# Side-chain edits in a minibinder against CopZ

The target is the copper resistance protein CopZ from Longimonas.

Target sequence: MATQPLTLLIDGMNCNHCVQAVTDALADLDGVDVGTVSIGEAQIHFDADDAAYDALFSAIDDAGFDLVSVEAR

Starting binder sequence: SSPAERAVKALIKILREFVREVIRDFEPDDAERVEEIVDELEEIAEHPSKEFQREIVRNMTKLWKIFRKYPKHKRRFVRILKDIVMALIA

In silico complex, binder last:
């Protein structure tokens, strides 16, 4: 299955600890390859199926943040 | 409007119909919140702005936080969520 490069915009990421928390949460997901994570933004490669989208929202929420945009690239 | 905006508008109509089918299963405060969020999504779809994608995703995130409390309906919601996100990034 082809993976898709995505940029996630994430509210609440205001510090370096936040960046690590998001990195760790995304790295735990099956089918997600974490690229660059910075304040407010995460770049990933992602296999887009139903379970993967739910897991993505769950990982961001569990880390204490809000997913506010998903952009291809 | 763009093809993405038209596709999302159609999917929000599907979301509205789904909510109408299942809303009586929700706690009253959750039901009120879901109705408010879907109303906002419909308004965004009727008046797309430069922030269209962010406005849609932000509100879908709010709905997701409520629907996770209702596992009976979660699978159908997640399918609609996937379709909307796919339309936004197409």

All structures and effects on binding described here are computed estimates, and none has been measured.

## Step 1: M86E

M86E, in binder helix 4, ranks higher than the starting design and becomes the parent sequence. The methionine only grazes target Q4 and Y53, whereas the glutamate rests against Y53, which may explain the gain. Nearby, binder K82 picks up contact with target D49 but loses its salt bridge to D50.

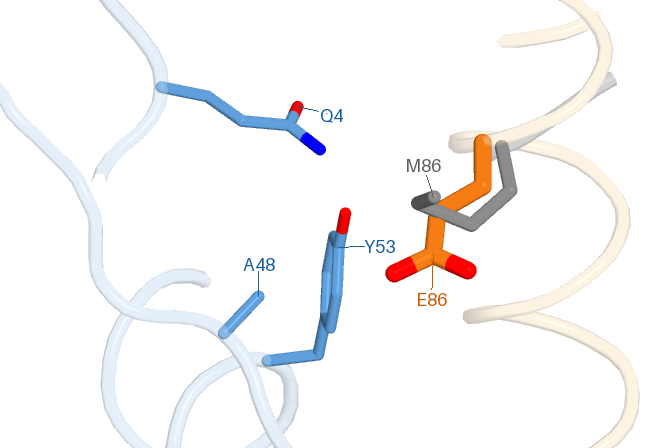
M86E beside target Q4, A48 and Y53, with the old side chain gray, the new one orange and target residues blue. The close-ups each come from a single predicted structure, whose polar contacts are dashed; some don't hold up in repeat predictions, and the text doesn't count them.

## Step 2: V85R and E86G

With V85R and E86G, the design scores far below the parent sequence, and no reliable binding pose emerges. In the parent, V85 sits against target Y53 and V70, and E86 against Y53. Placing a charge in that nonpolar patch could be costly, as could glycine, which removes a side chain and tends to destabilize helices.

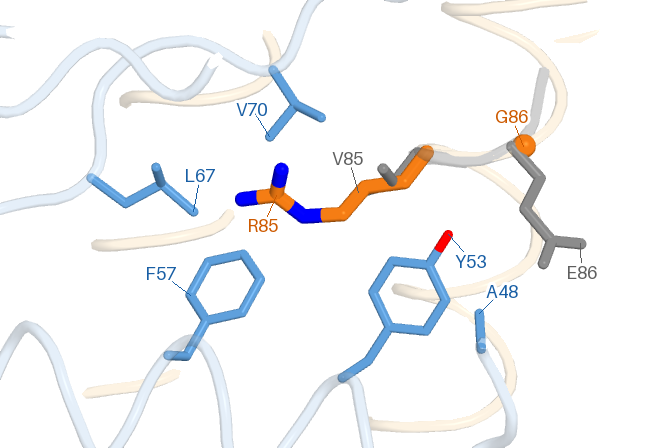
V85R and E86G overlaid on the parent's pose, near target Y53, F57 and V70.

## Step 3: V85I

V85I ranks about level with the parent sequence and is not kept. Isoleucine touches the same target residues as valine, Y53 and V70, so the site appears to tolerate a slightly larger nonpolar side chain.

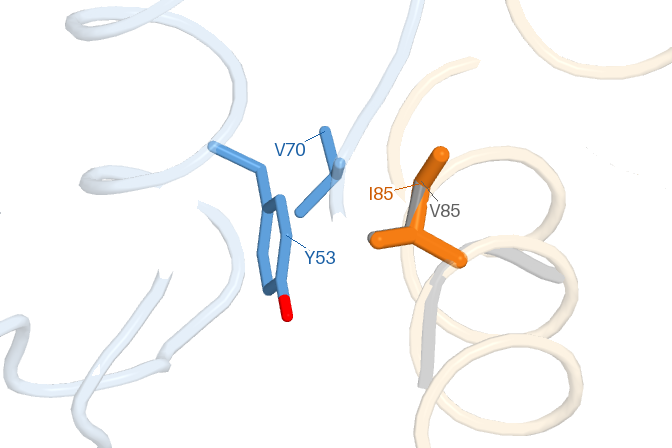
V85I with target Y53 and V70.

## Step 4: R58K and V85N

The pair R58K and V85N is expected to give a much weaker binder, with no dependable pose. In the parent, helix 3 residue R58 forms a salt bridge with target D11 and lies against V68. Lysine preserves its charge, while asparagine brings a polar amide to the patch at target Y53 and V70. V85N is thus the likelier cause, though it is not tested alone.

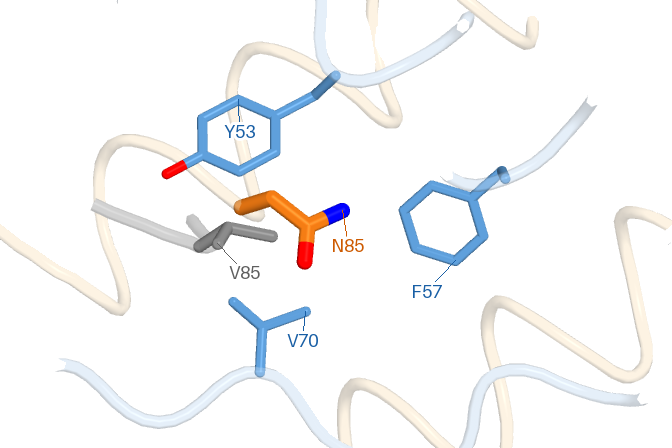
V85N with target Y53, F57 and V70.

## Step 5: W64Y

W64Y, in helix 3, scores above the parent sequence and is carried forward. Tyrosine retains tryptophan's hydrogen bond to target D54 and its packing against F57 and S58, gives up D61, and adds hydrogen bonds to the backbone of D54 and S58. A smaller ring tipped with a hydroxyl seems to suit this partly polar helix face. Binder Q53, K65 and R68 also gain contacts with target S69, D61 and S58, respectively.

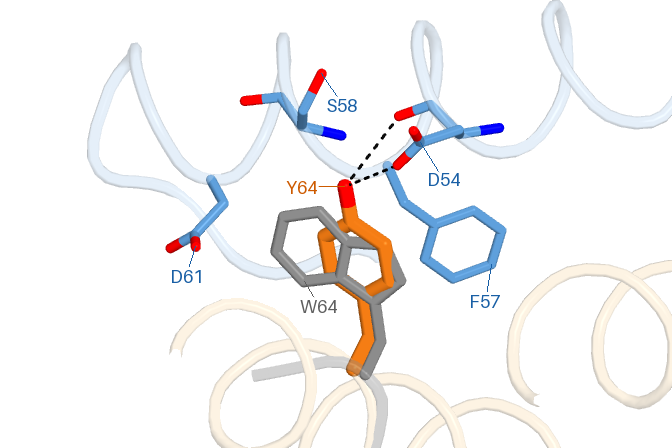
W64Y with target D54, F57, S58 and D61.

## Step 6: K65R

The K65R variant ranks lower than the parent sequence. Both side chains lie against target D61 and form salt bridges with D61 and D66, so the contacts do not explain the drop.

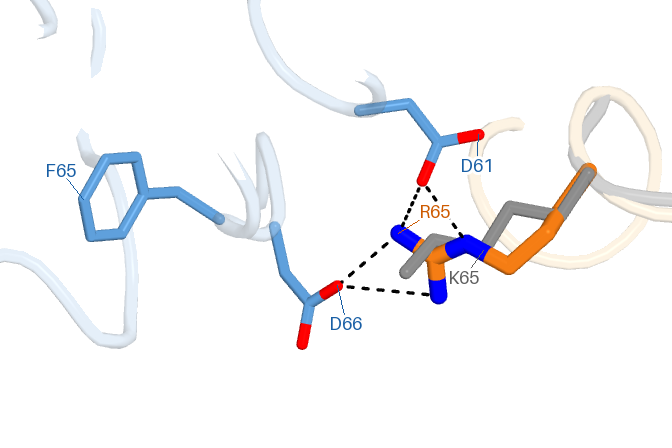
K65R with target D61, F65 and D66.

## Step 7: V57F and V78R

Together, V57F and V78R score far below the parent sequence. Binder V57 lies along target strand residues L67, V68 and S69; phenylalanine instead touches target F57, S69 and V70. In helix 4, arginine keeps V78's contact with target D54 and adds a salt bridge to it. Despite some new packing elsewhere, binder Y64 loses its hydrogen bonds to D54, and Q53 loses its bond to target S69. Either larger side chain could be disturbing the fit.

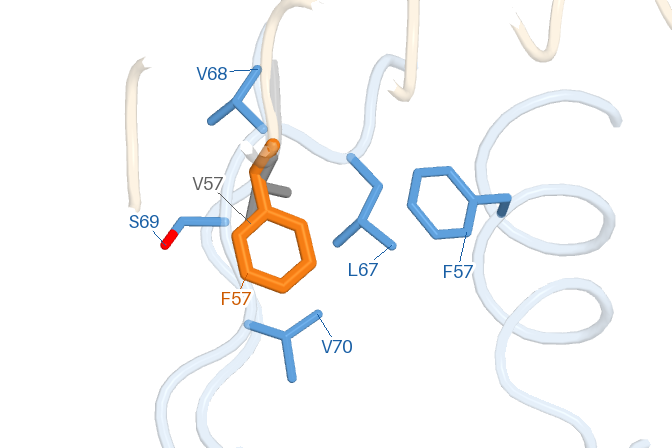
V57F with target F57, L67, V68, S69 and V70.

## Step 8: Q53N and V85I

Combining Q53N with V85I is expected to yield a stronger binder, and both edits enter the parent sequence. The shorter asparagine, in helix 3, keeps glutamine's hydrogen bonds to target S69 and the V70 backbone. Isoleucine now reaches target F57 as well as Y53 and V70. Since V85I alone made little difference on an earlier parent, the gain may depend on Q53N or on the combination.

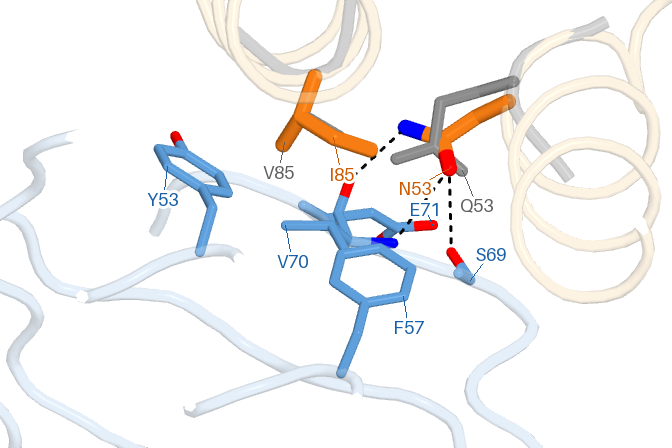
Q53N and V85I with target Y53, F57, S69 and V70.

## Step 9: N53D and R58Q

N53D with R58Q ranks lower than the parent sequence. Aspartate lacks asparagine's hydrogen-bond donor and makes no lasting target contact, forfeiting the bonds to S69 and the V70 backbone. Glutamine stays against target V68 but loses arginine's salt bridge to D11. Either loss could contribute.

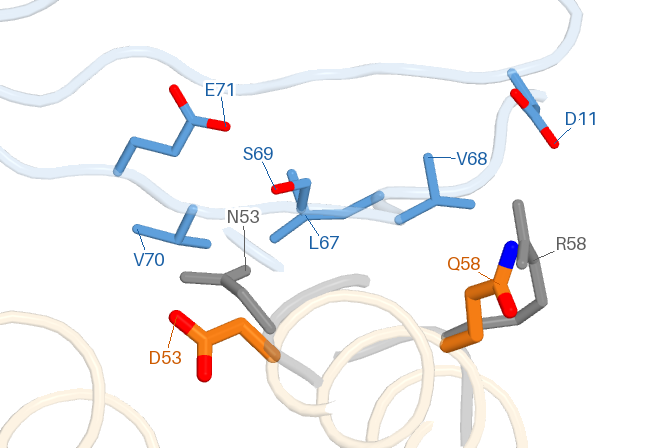
N53D and R58Q with target D11, V68, S69 and V70.

## Step 10: K74N and I89W

The design carrying K74N and I89W, both in helix 4, is expected to be a weaker binder. Asparagine replaces lysine's salt bridge to target D54 with a hydrogen bond. Tryptophan keeps isoleucine's contacts with target L6 and V70, trades E71 for Q4 and A72, and bonds to the V70 backbone. Binder E86 also gains a hydrogen bond to target Y53. These additions may fail to offset the lost charge pair, or the large ring may fit poorly.

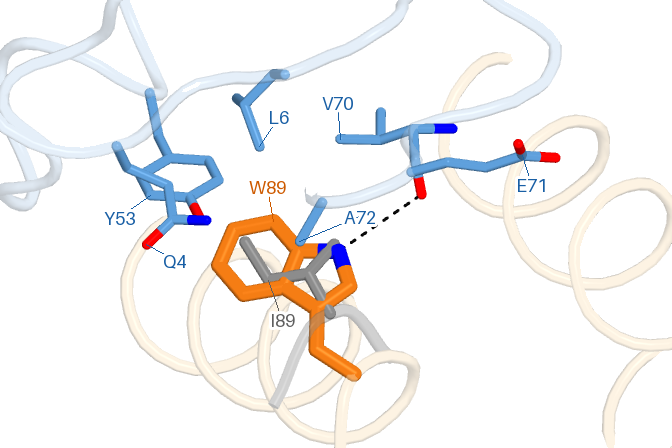
I89W with target Q4, L6, V70, E71 and A72.

## Step 11: R68L

R68L, in helix 3, scores below the parent sequence. Arginine lies against target S58 and forms salt bridges with D61 and D62, whereas leucine merely brushes D61. Binder K65 also loses its packing against D61. This acidic patch appears to favor a long, positively charged partner.

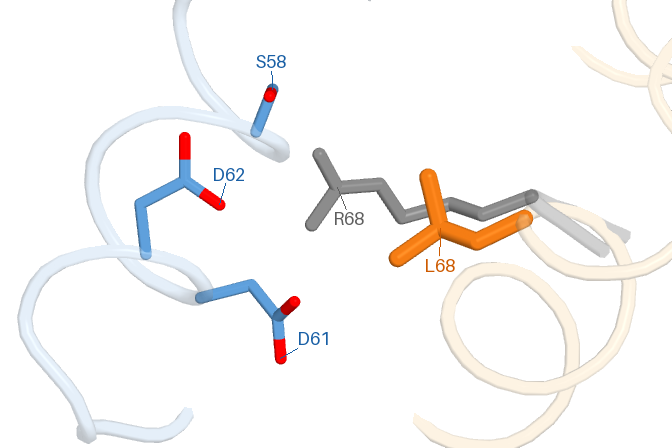
R68L with target S58, D61 and D62.

## Step 12: R58E

R58E leaves the ranking essentially unchanged and is not adopted. Glutamate still touches target V68, but the salt bridge to D11 gives way to neighboring negative charges. Binder R54 takes up that bridge and also contacts V68, which may compensate. This tolerance points toward N53D as the main liability in step 9.

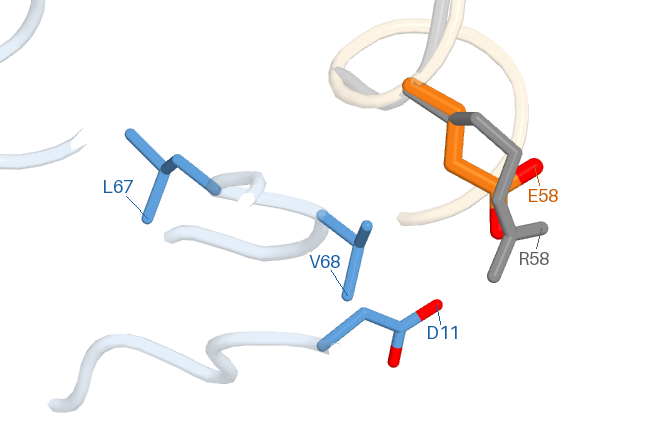
R58E with target D11, L67 and V68.

## Step 13: K82W

A much weaker binder is expected from K82W, in helix 4. Tryptophan touches the same target residues as lysine, D49, D50 and Y53, and binder R68 and E86 even gain hydrogen bonds to target S58 and Y53. The contacts alone do not account for the fall, though a bulky ring may sit poorly beside the aspartates.

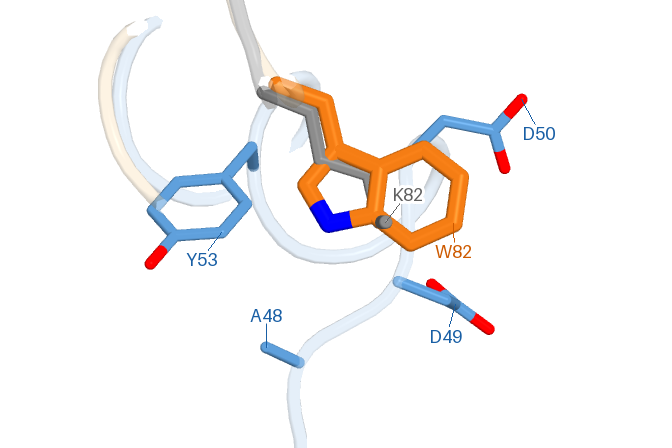
K82W with target D49, D50 and Y53.

## Step 14: I89R

I89R ranks far lower than the parent sequence. Isoleucine rests on target L6, V70 and E71. Arginine keeps L6 and gains packing and a hydrogen bond with Q4, but leaves V70 and E71. The new polar contact seems a poor exchange for nonpolar cover of the strand.

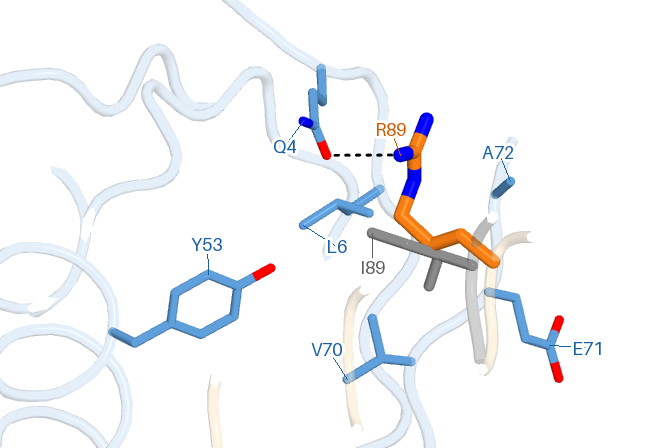
I89R with target Q4, L6, V70 and E71.

## Step 15: R79H and K82A

R79H and K82A together score above the parent sequence, and both are retained. In helix 4, R79 hardly reaches target D50, whereas histidine packs against it and forms a hydrogen bond. Alanine gives up lysine's contact with target D49 but keeps D50 and Y53. Binder E86 gains a hydrogen bond to target Y53, and R54 touches V68. The small alanine may make room for histidine, but neither edit is tested separately.

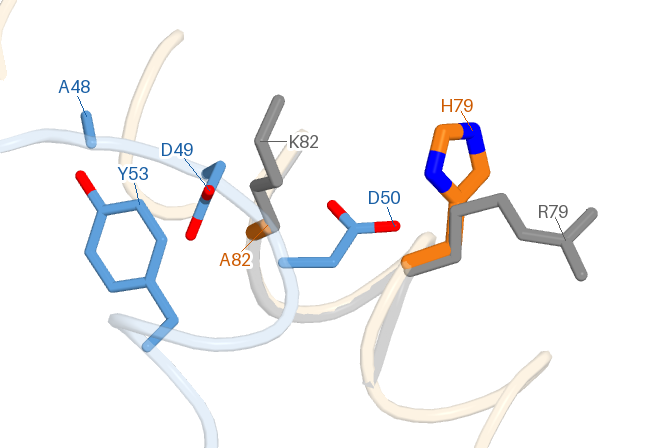
R79H and K82A with target D49, D50 and Y53.

## Step 16: N53S and E86K

With N53S and E86K, the design ranks lower than the parent sequence. Serine only skims target V70, losing asparagine's hydrogen bonds to S69 and the V70 backbone, perhaps because it is too short. Lysine stays against target Y53 without glutamate's hydrogen bond, and binder V57 loses contact with target V70. The cost cannot be assigned to one edit.

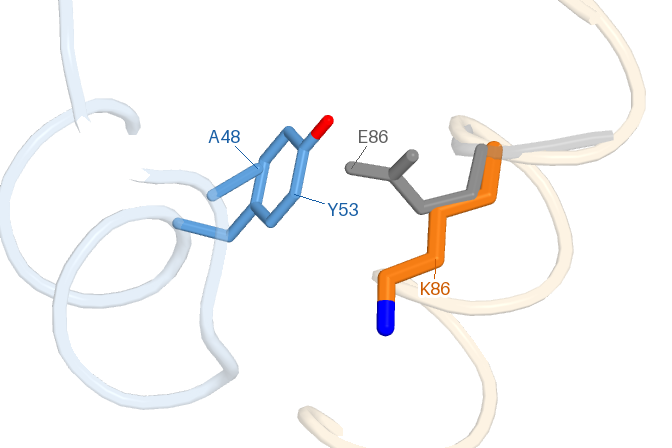
E86K with target A48 and Y53.

## Step 17: N53D and A82L

N53D paired with A82L scores far below the parent sequence and yields no trustworthy pose. Aspartate again removes the donor that suits target S69 and V70, while leucine adds bulk where alanine meets target D50 and Y53. The fall is steeper than in step 9, suggesting that leucine contributes, although the parents differ.

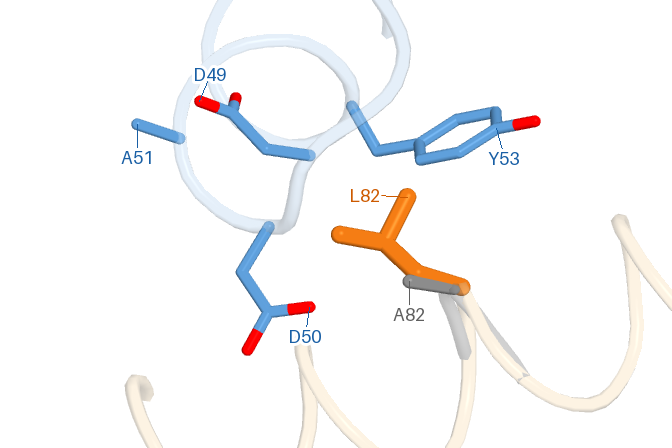
A82L overlaid on the parent's pose, near target D49, D50 and Y53.

## Final design

The best design comes from step 15 and carries Q53N, W64Y, R79H, K82A, V85I and M86E. It ranks far higher than the start, and its interface is predicted with confidence.

Final binder sequence: SSPAERAVKALIKILREFVREVIRDFEPDDAERVEEIVDELEEIAEHPSKEFNREIVRNMTKLYKIFRKYPKHKRRFVHILADIIEALIA

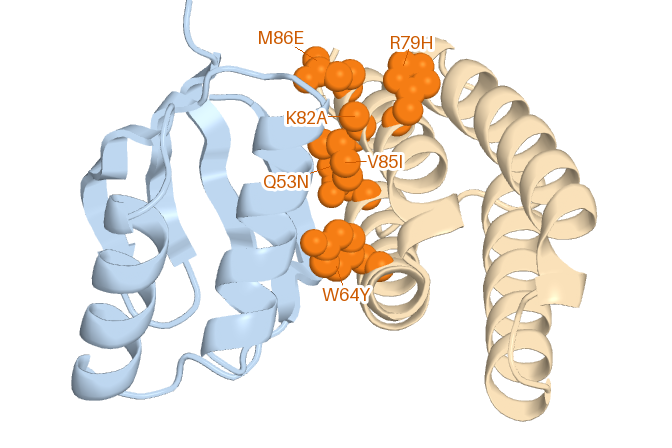
The final complex, with the target pale blue, the binder pale orange and side chains that differ from the start as orange spheres.

## What the predictions favor against CopZ

The predictions favor compact nonpolar side chains over target Y53, F57 and the L67–V70 strand, supplied by binder V57, L81, I85 and I89. Along that strand, binder N53 hydrogen-bonds to target S69 and the V70 backbone, and T61 to the L67 backbone.

Around this center, the acidic target surface suits positive or hydrogen-bonding partners: binder K65 and R68 for the D61, D62 and D66 patch, K74 and Y64 for D54, and H79, with a small A82 nearby, for D50. Binder E86 engages target Y53, while position 58 tolerates even a charge reversal.

The models argue against arginine at binder position 65 or 89, leucine at 68 and tryptophan at 82. Paired edits also suggest avoiding polar residues at 85, aspartate or serine at 53, leucine at 82, and added bulk at 57 and 78 together.